# A nanobody against a molybdopterin synthase sulfur carrier subunit

A phenylalanine, with an aromatic ring suited to nonpolar contact, lies on a strand just ahead of a helix in the molybdopterin synthase sulfur carrier subunit from Bacteroidota. This protein is the target, and the binder is a nanobody of 122 residues. All complexes described here are computer models, so structures and binding outcomes alike are predictions rather than measurements.

Target sequence: MKAEVRVLYFGAAQEATGKSEETIMAADTASLRNQLISRYPALKQIPFRMALNRTLLKGDSGLQKSDTIAIMPPFQGG

Starting nanobody: QVQLQESGGGLVQAGGSLRLSCAVSGSIFSILVTDWYRQAPGKQRELVASLHSSGITYYADSVKGRFTITRDNAKNTVYLQMNSLKPEDTAVYYCHAFVRLSPDRYTGYGYWGQGTQVTVSS

This is the structural model for those sequences.
């Protein structure tokens, strides 16, 4: 079941998407990652991590309405 | 025409505090995200703190609980309050802002400051 989630872009993900945030329908973080890479091919070249509701994800997770996902490139700036 | 100017860096003893400032000037419609990066000698530049226009913040694990990013919208100035400083925090600190240039365009653009040196002595 897809949920309406808020996606926030940090670091190099801002330039890759041209956006600071957007709303996306996704069932889980794995499908969200695939949608983002499909829509923004430049993200494929950035080994970004995701945080769900301010918690850095260690694996995939399901999503619920109004969840917030932060897209965070590596902290080492490169 | 967008310019970022950092200030507030300097030499401080371990355990001390500094507040960095970054003034954003030029023709902009709105600031979407403000960030602080740092680069230590021989290391890659790393993201230290971010403040999203929604109010959501993010901090690198190495500084969480010690650093606080804030913004004064009236002055278009972002701050990094650095407490309990350690020698490992020694680096050039760079301000970065992701901005929207006009109300007619949703695309954002990133701009960098020239950096300010922070040196923490033991």
């Amino acid at each position: 079941m897809k949920a309406e989630v808020r996606v926030l872009y940090f670091g190099a993900a801002q330039e890759a998407t041209g956006k600071s945030e957007e709303t996306i329908m996704a069932a889980d973080t794995a499908s969200l990652r695939n949608q983002l890479i499909s829509r923004y091919p430049a993200l494929k070249q950035i080994p970004f991590r995701m945080a769900l509701n301010r918690t850095l994800l260690k694996g995939d997770s399901g999503l619920q309405k109004s969840d917030t996902i932060a897209i965070m490139p590596p902290f080492q700036g490169g | 025409q967008v310019q970022l100017q950092e200030s507030g860096g300097g030499l401080v003893q371990a355990g001390g505090s500094l507040r960095l400032s970054c003034a954003v000037s030029g023709s902009i419609f709105s600031i979407l995200v403000t960030d602080w990066y740092r680069q230590a000698p021989g290391k890659q530049r790393e993201l230290v703190a971010s403040l999203h226009s929604s109010g959501i913040t993010y901090y690198a694990d190495s500084v969480k609980g010690r650093f606080t990013i804030t913004r004064d919208n009236a002055k278009n100035t972002v701050y990094l309050q650095m407490n309990s400083l350690k020698p490992e925090d020694t680096a050039v600190y760079y301000c970065h802002a992701f901005v929207r240039l006009s109300p007619d365009r949703y695309t954002g653009y990133g701009y960098w400051g020239q950096g300010t040196q922070v040196t923490v002595s033991s």

Numbering runs sequentially along each chain and follows no antibody scheme. Each mutant is compared with the parent sequence, meaning the best design at that point. The starting nanobody has no reliably modelled position on the target, so its residues begin without assignable contacts.

## The CDR1 and CDR2 loops

The first change, p.Leu32Pro, replaces a CDR1 leucine. The mutant underperforms in silico and its placement stays uncertain. Proline restricts the backbone and removes an amide hydrogen, which this loop may tolerate poorly.

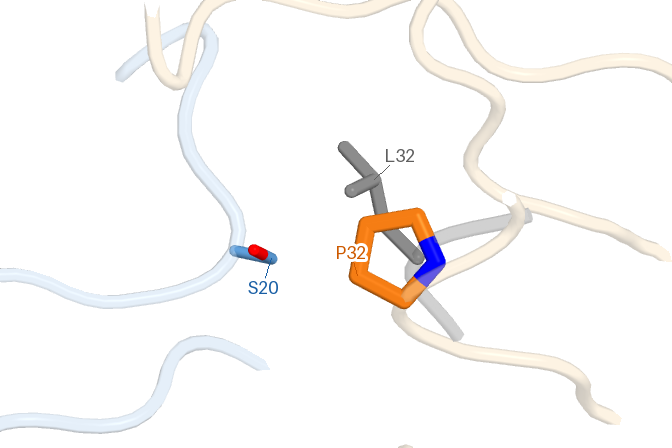
The p.Leu32Pro change near target Ser20, with the old side chain gray, the new one orange and target residues blue. These views use one predicted model apiece and draw its polar contacts as dashes; the discussion ignores those that don't recur across predictions.

Next door, p.Val33Ile lengthens a branched side chain by one carbon. This is expected to hurt. No dependable binding mode emerges, so contacts cannot explain the loss.

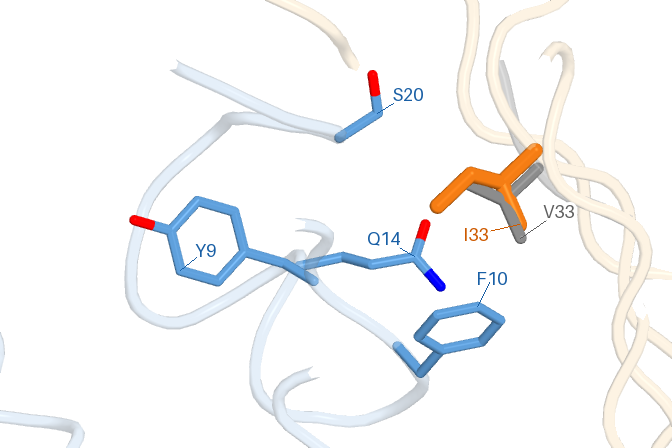
The p.Val33Ile change with target Tyr9, Phe10, Gln14 and Ser20.

With p.Asp35Gln, an acidic CDR1 residue becomes a longer, neutral amide. The mutant underperforms in silico, and the complex remains unresolved.

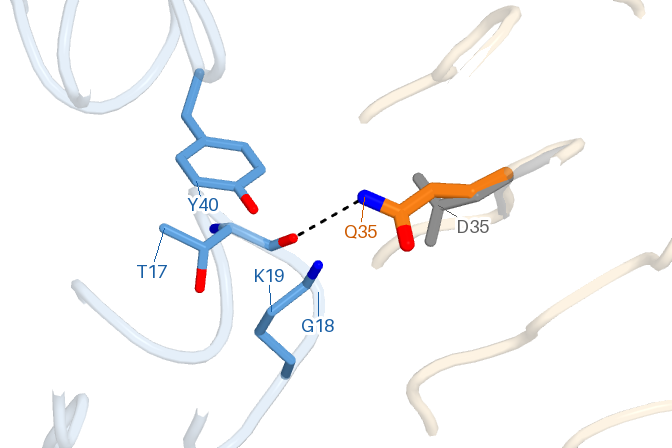
The p.Asp35Gln change with target Thr17, Gly18, Lys19 and Tyr40, the old binder overlaid on the new pose.

Reversing the charge at the same position gives p.Asp35Arg. This too is expected to hurt, and the nanobody still finds no definite place on the target.

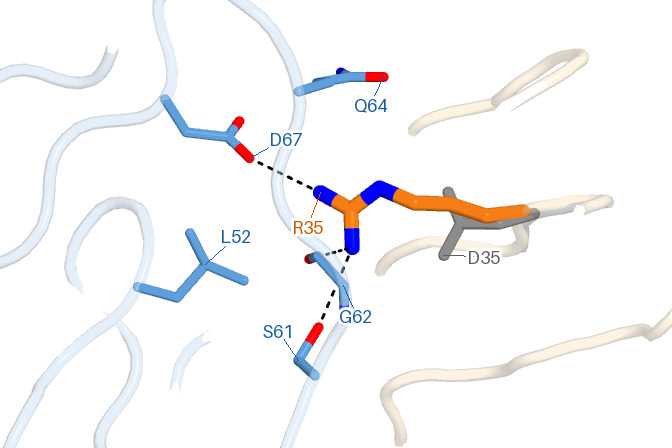
The p.Asp35Arg change with target Leu52, Ser61, Gln64 and Asp67, the old binder overlaid on the new pose.

In CDR2, p.Ser54Glu exchanges a small hydroxyl side chain for a longer acid. The parent sequence outperforms this mutant in silico, and neither model is firm enough to show why.

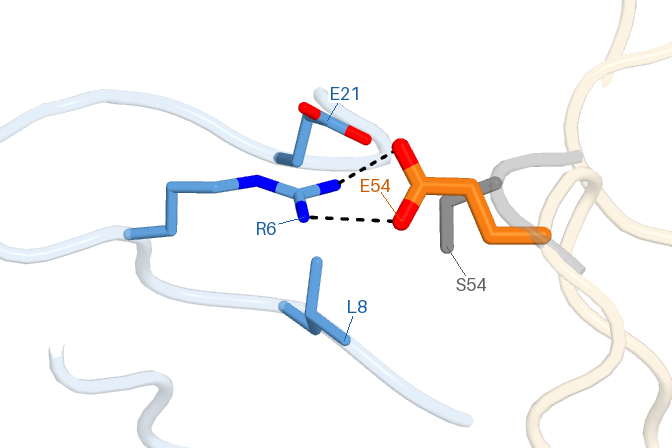
The p.Ser54Glu change with target Arg6, Leu8 and Glu21.

Back in CDR1, p.Asp35His introduces an imidazole ring. The mutant underperforms in silico, again without a settled orientation. Glutamine, arginine and histidine are all larger than aspartate and lack its negative charge, so either size or charge could matter here.

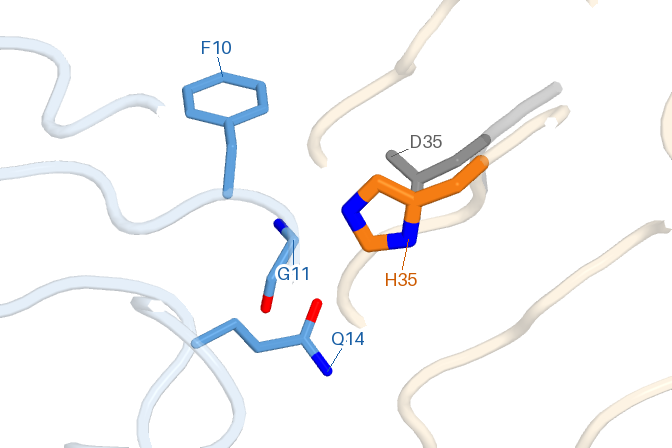
The p.Asp35His change with target Phe10, Gly11 and Gln14.

The change p.Ser50Leu puts a bulkier, nonpolar side chain at the start of CDR2. It is expected to hurt. Leucine may need more room than is available, although the model is too uncertain to show this.

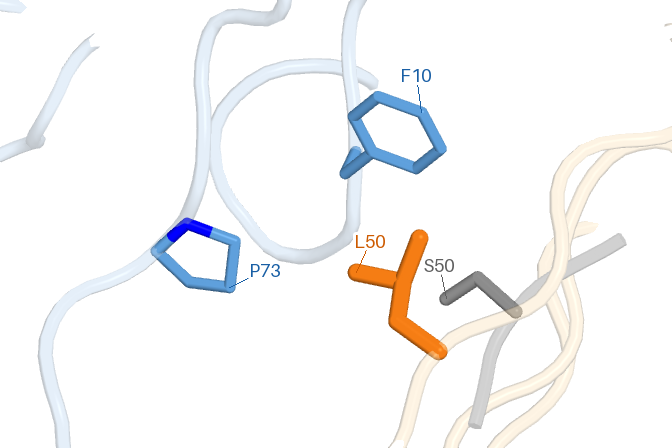
The p.Ser50Leu change with target Phe10 and Pro73.

In p.Leu32Gly, the CDR1 side chain is removed altogether. The mutant performs about as well as the parent sequence in silico, remains ambiguously placed and is not kept. This suggests that the earlier proline result reflects backbone restriction more than the loss of leucine.

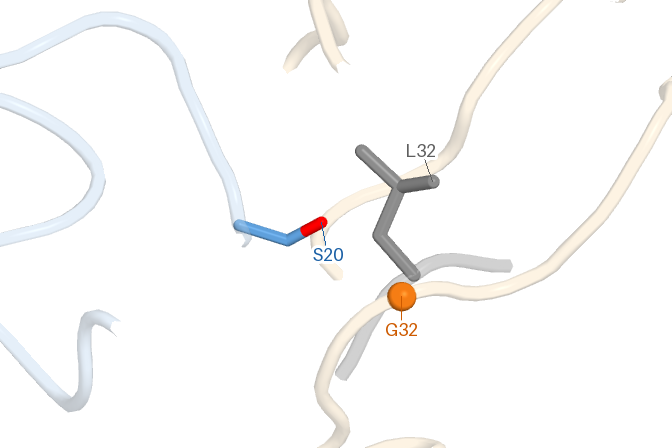
The p.Leu32Gly change near target Ser20.

## The CDR3 and CDR2 loops

Adding a methyl group in CDR3 gives p.Gly108Ala. The mutant underperforms in silico, with no trustworthy interface from which to read a cause. The starting nanobody is still the parent sequence.

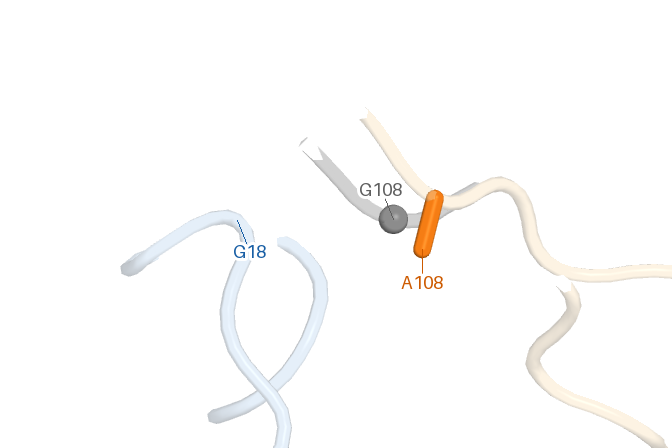
The p.Gly108Ala change near target Gly18.

In CDR2, p.Tyr58Leu trades an aromatic residue with no assignable contacts for a smaller aliphatic one. The mutant outperforms the parent sequence in silico and takes its place. The nanobody now adopts a defined position, with Leu58 resting against target Phe10 and Met72. Leucine plausibly fits this nonpolar surface more easily than the longer, hydroxyl-tipped tyrosine.

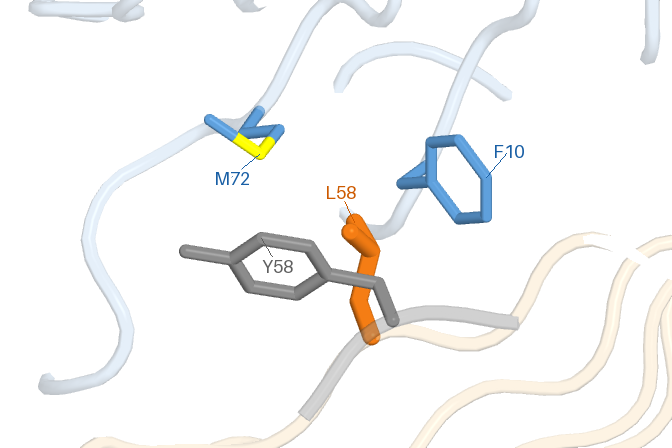
The p.Tyr58Leu change with target Phe10 and Met72.

In this complex, binder Ser50 lies against target Phe10, and p.Ser50Asn replaces it with an amide. The mutant underperforms in silico by a wide margin, and the defined binding mode is lost. Since polar asparagine and nonpolar leucine both do worse than serine, limited space beside the ring is the likeliest explanation.

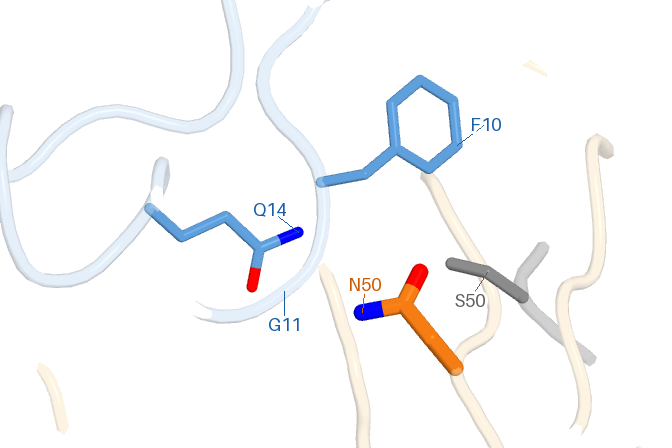
The p.Ser50Asn change with target Phe10, Gly11 and Gln14.

Binder Ser54 only grazes target Arg6 and Leu8, and p.Ser54Phe places a large ring there. The change is expected to hurt, and the model no longer positions the nanobody reliably. Together with the glutamate result, this suggests that this part of CDR2 prefers a small residue.

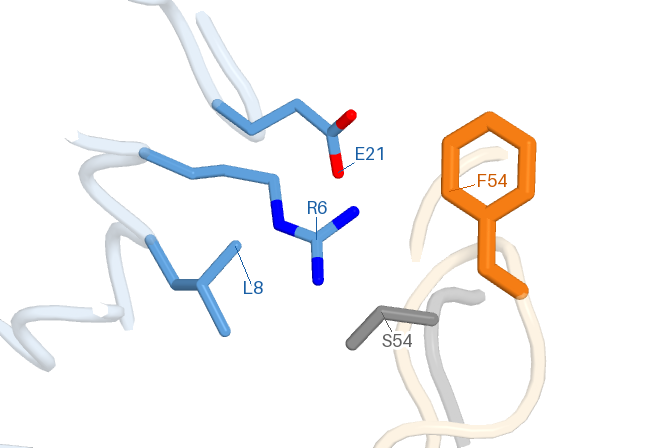
The p.Ser54Phe change with target Arg6, Leu8 and Glu21.

The conservative change p.Arg105Lys alters a CDR3 residue that makes no consistent contact with the target. It is expected to make little difference and is not carried forward. Lysine is just as disengaged, and keeping the positive charge probably leaves the loop much as it was.

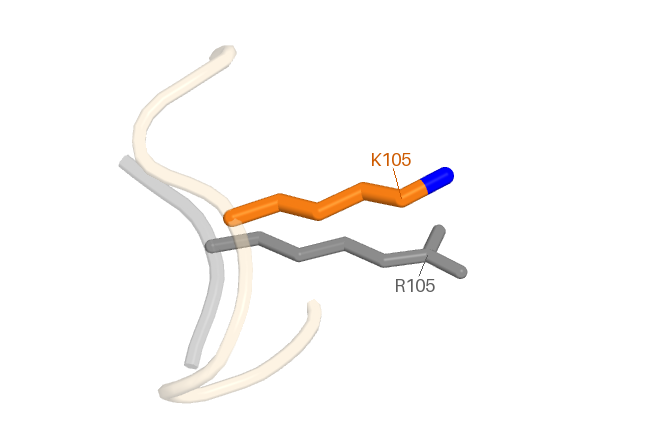
The p.Arg105Lys change, with no target residue near enough to be drawn.

Binder Ile56, in CDR2, leans on target Leu8, and p.Ile56Tyr makes it aromatic. The mutant far outperforms the parent sequence in silico and replaces it. Tyr56 keeps the Leu8 contact and extends to target Phe10, Arg54, Thr68 and Ala70, while binder framework residue Leu47 now meets target Pro73. The broad ring probably covers a stretch of neighbouring strands that isoleucine cannot span.

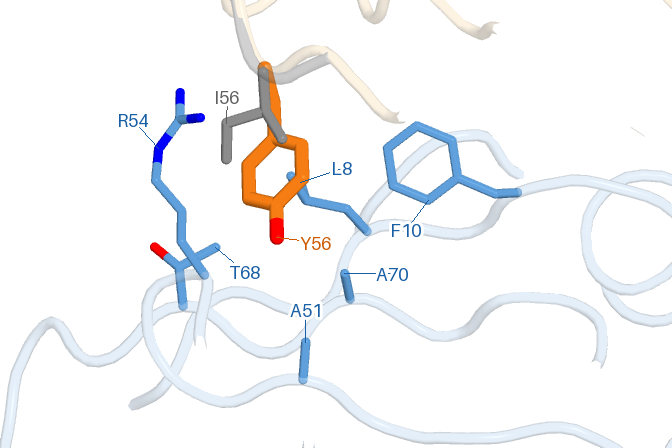
The p.Ile56Tyr change with target Leu8, Phe10, Ala51, Arg54, Thr68 and Ala70.

## The target's helix and adjoining loop

The parent sequence now carries p.Tyr58Leu + p.Ile56Tyr, and its Gly108 forms a main-chain hydrogen bond with the backbone of target Gly18. In this background, p.Gly108Ala is tested again. It proves roughly neutral in silico, and glycine is retained. The bond survives with alanine, presumably because it needs no side chain. The earlier loss from the same change shows that an outcome can depend on the surrounding sequence.

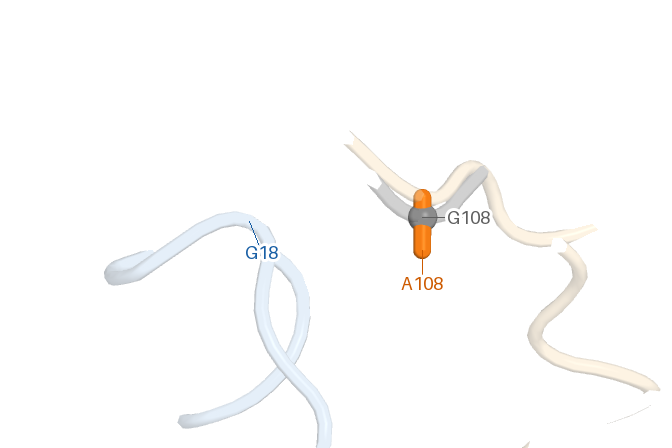
The p.Gly108Ala change near target Gly18, in the background containing Tyr56 and Leu58.

Binder Phe98, in CDR3, covers target Gln14 on the helix and Gly18, Lys19 and Ser20 in the following loop. Replacing it through p.Phe98Leu is expected to hurt severely. The mutant has no dependable binding mode. Leucine remains hydrophobic, so the missing feature is probably the ring's flat, extended surface, which suits a segment made of small residues and flexible side chains.

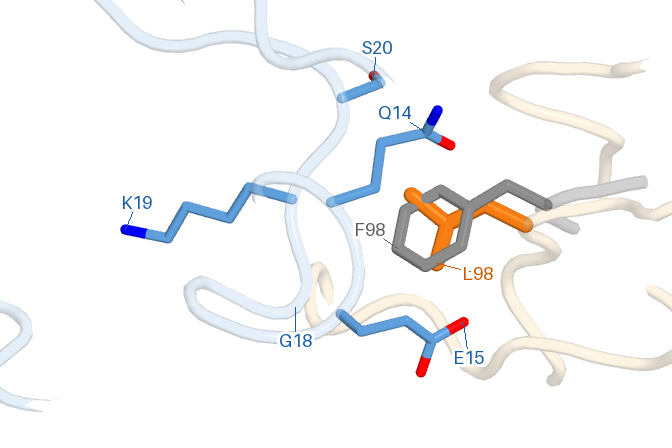
The p.Phe98Leu change with target Gln14, Glu15, Gly18, Lys19 and Ser20.

Binder Val33 also touches target Gln14, and p.Val33Asp substitutes a carboxylate of similar size. The mutant falls far below the parent sequence in silico. The nanobody shifts, with Asp33 contacting target Phe10 and hydrogen bonding to Gln14 and the backbone of Gly11. Binder His52 and Tyr56 gain hydrogen bonds to the backbones of target Tyr9 and Arg54, respectively, and the main chain of binder Thr57 also bonds to Arg54.

Meanwhile, binder Leu32, Leu47 and His52 lose their packing against target Ser20, Pro73 and Glu21, respectively. The added bonds apparently cannot repay this loss and the likely cost of shielding a charge from water. Isoleucine also did worse here, in the starting background, so both the size and the nonpolar character of valine may matter.

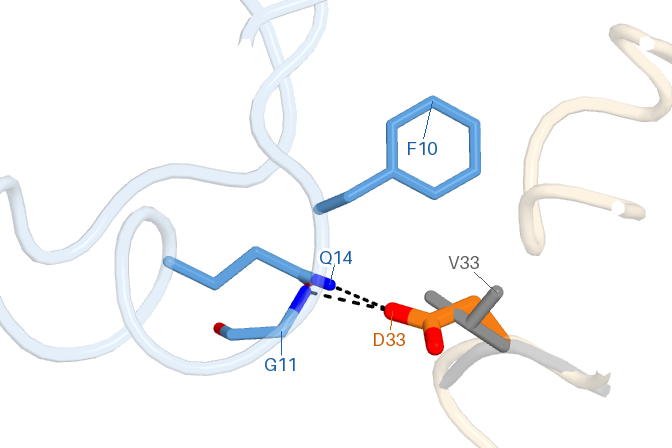
The p.Val33Asp change with target Phe10, Gly11 and Gln14, the old binder overlaid on the new pose.

In CDR3, p.Tyr106Ser shortens a residue that only brushes target Gly18. The change is expected to help, and the mutant becomes the parent sequence. Ser106 makes the same marginal contact, so the interface offers no explanation for the gain. An effect on the loop's own conformation is possible.

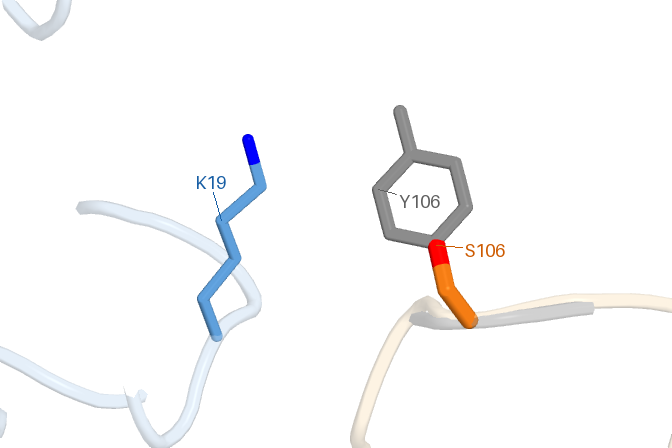
The p.Tyr106Ser change near target Lys19.

## The interface as a whole

The best design overall carries p.Ile56Tyr + p.Tyr58Leu + p.Tyr106Ser. It far outperforms the starting nanobody in silico, although its interface is predicted with only moderate confidence.

Final nanobody: QVQLQESGGGLVQAGGSLRLSCAVSGSIFSILVTDWYRQAPGKQRELVASLHSSGYTLYADSVKGRFTITRDNAKNTVYLQMNSLKPEDTAVYYCHAFVRLSPDRSTGYGYWGQGTQVTVSS

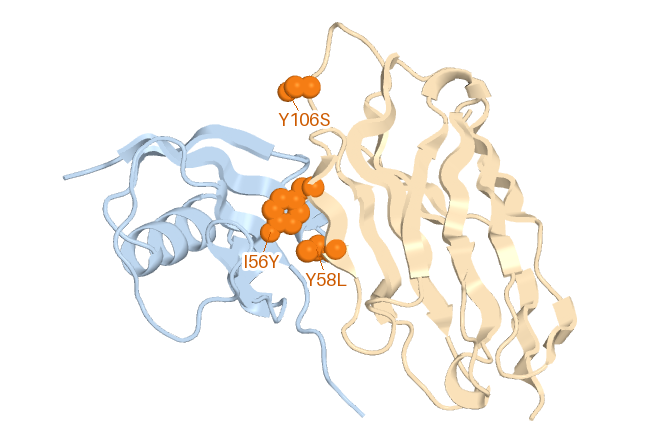
The final complex, with the target pale blue, the binder pale orange and the side chains that differ from the start shown as orange spheres.

The predictions favor a binder that surrounds target Phe10 with CDR2 side chains of well-matched size. Position 56 does best with a broad aromatic residue, tyrosine, reaching from target Leu8 and Phe10 to Arg54, Thr68 and Ala70. Position 58 prefers aliphatic leucine to tyrosine, and in the final model it meets target Phe10, Met72 and Phe75. Position 50 appears to need a residue as small as serine. Binder His52 touches target Leu8, Phe10, Ser20 and Glu21 and hydrogen bonds to the Ser20 backbone, while framework Leu47 and Ala60 rest on target Pro73 and Phe75. Those three binder positions were not varied, so their preferences are untested.

Along the target's helix and loop, the models favor an aromatic ring at binder position 98 and a compact nonpolar valine at 33. Binder Leu32 adds contact with target Ser20, and either glycine or alanine at 108 supports the backbone bond to target Gly18. At the margin, serine is preferred to tyrosine at 106.

The changes predicted to be most damaging are leucine at 98, aspartate at 33 and asparagine at 50. The models also disfavor larger residues at 54 and, on the less certain evidence of the starting background, proline at 32, isoleucine at 33, leucine at 50 and the tested replacements of Asp35. On this target, they reward close packing over extra hydrogen bonds that displace it.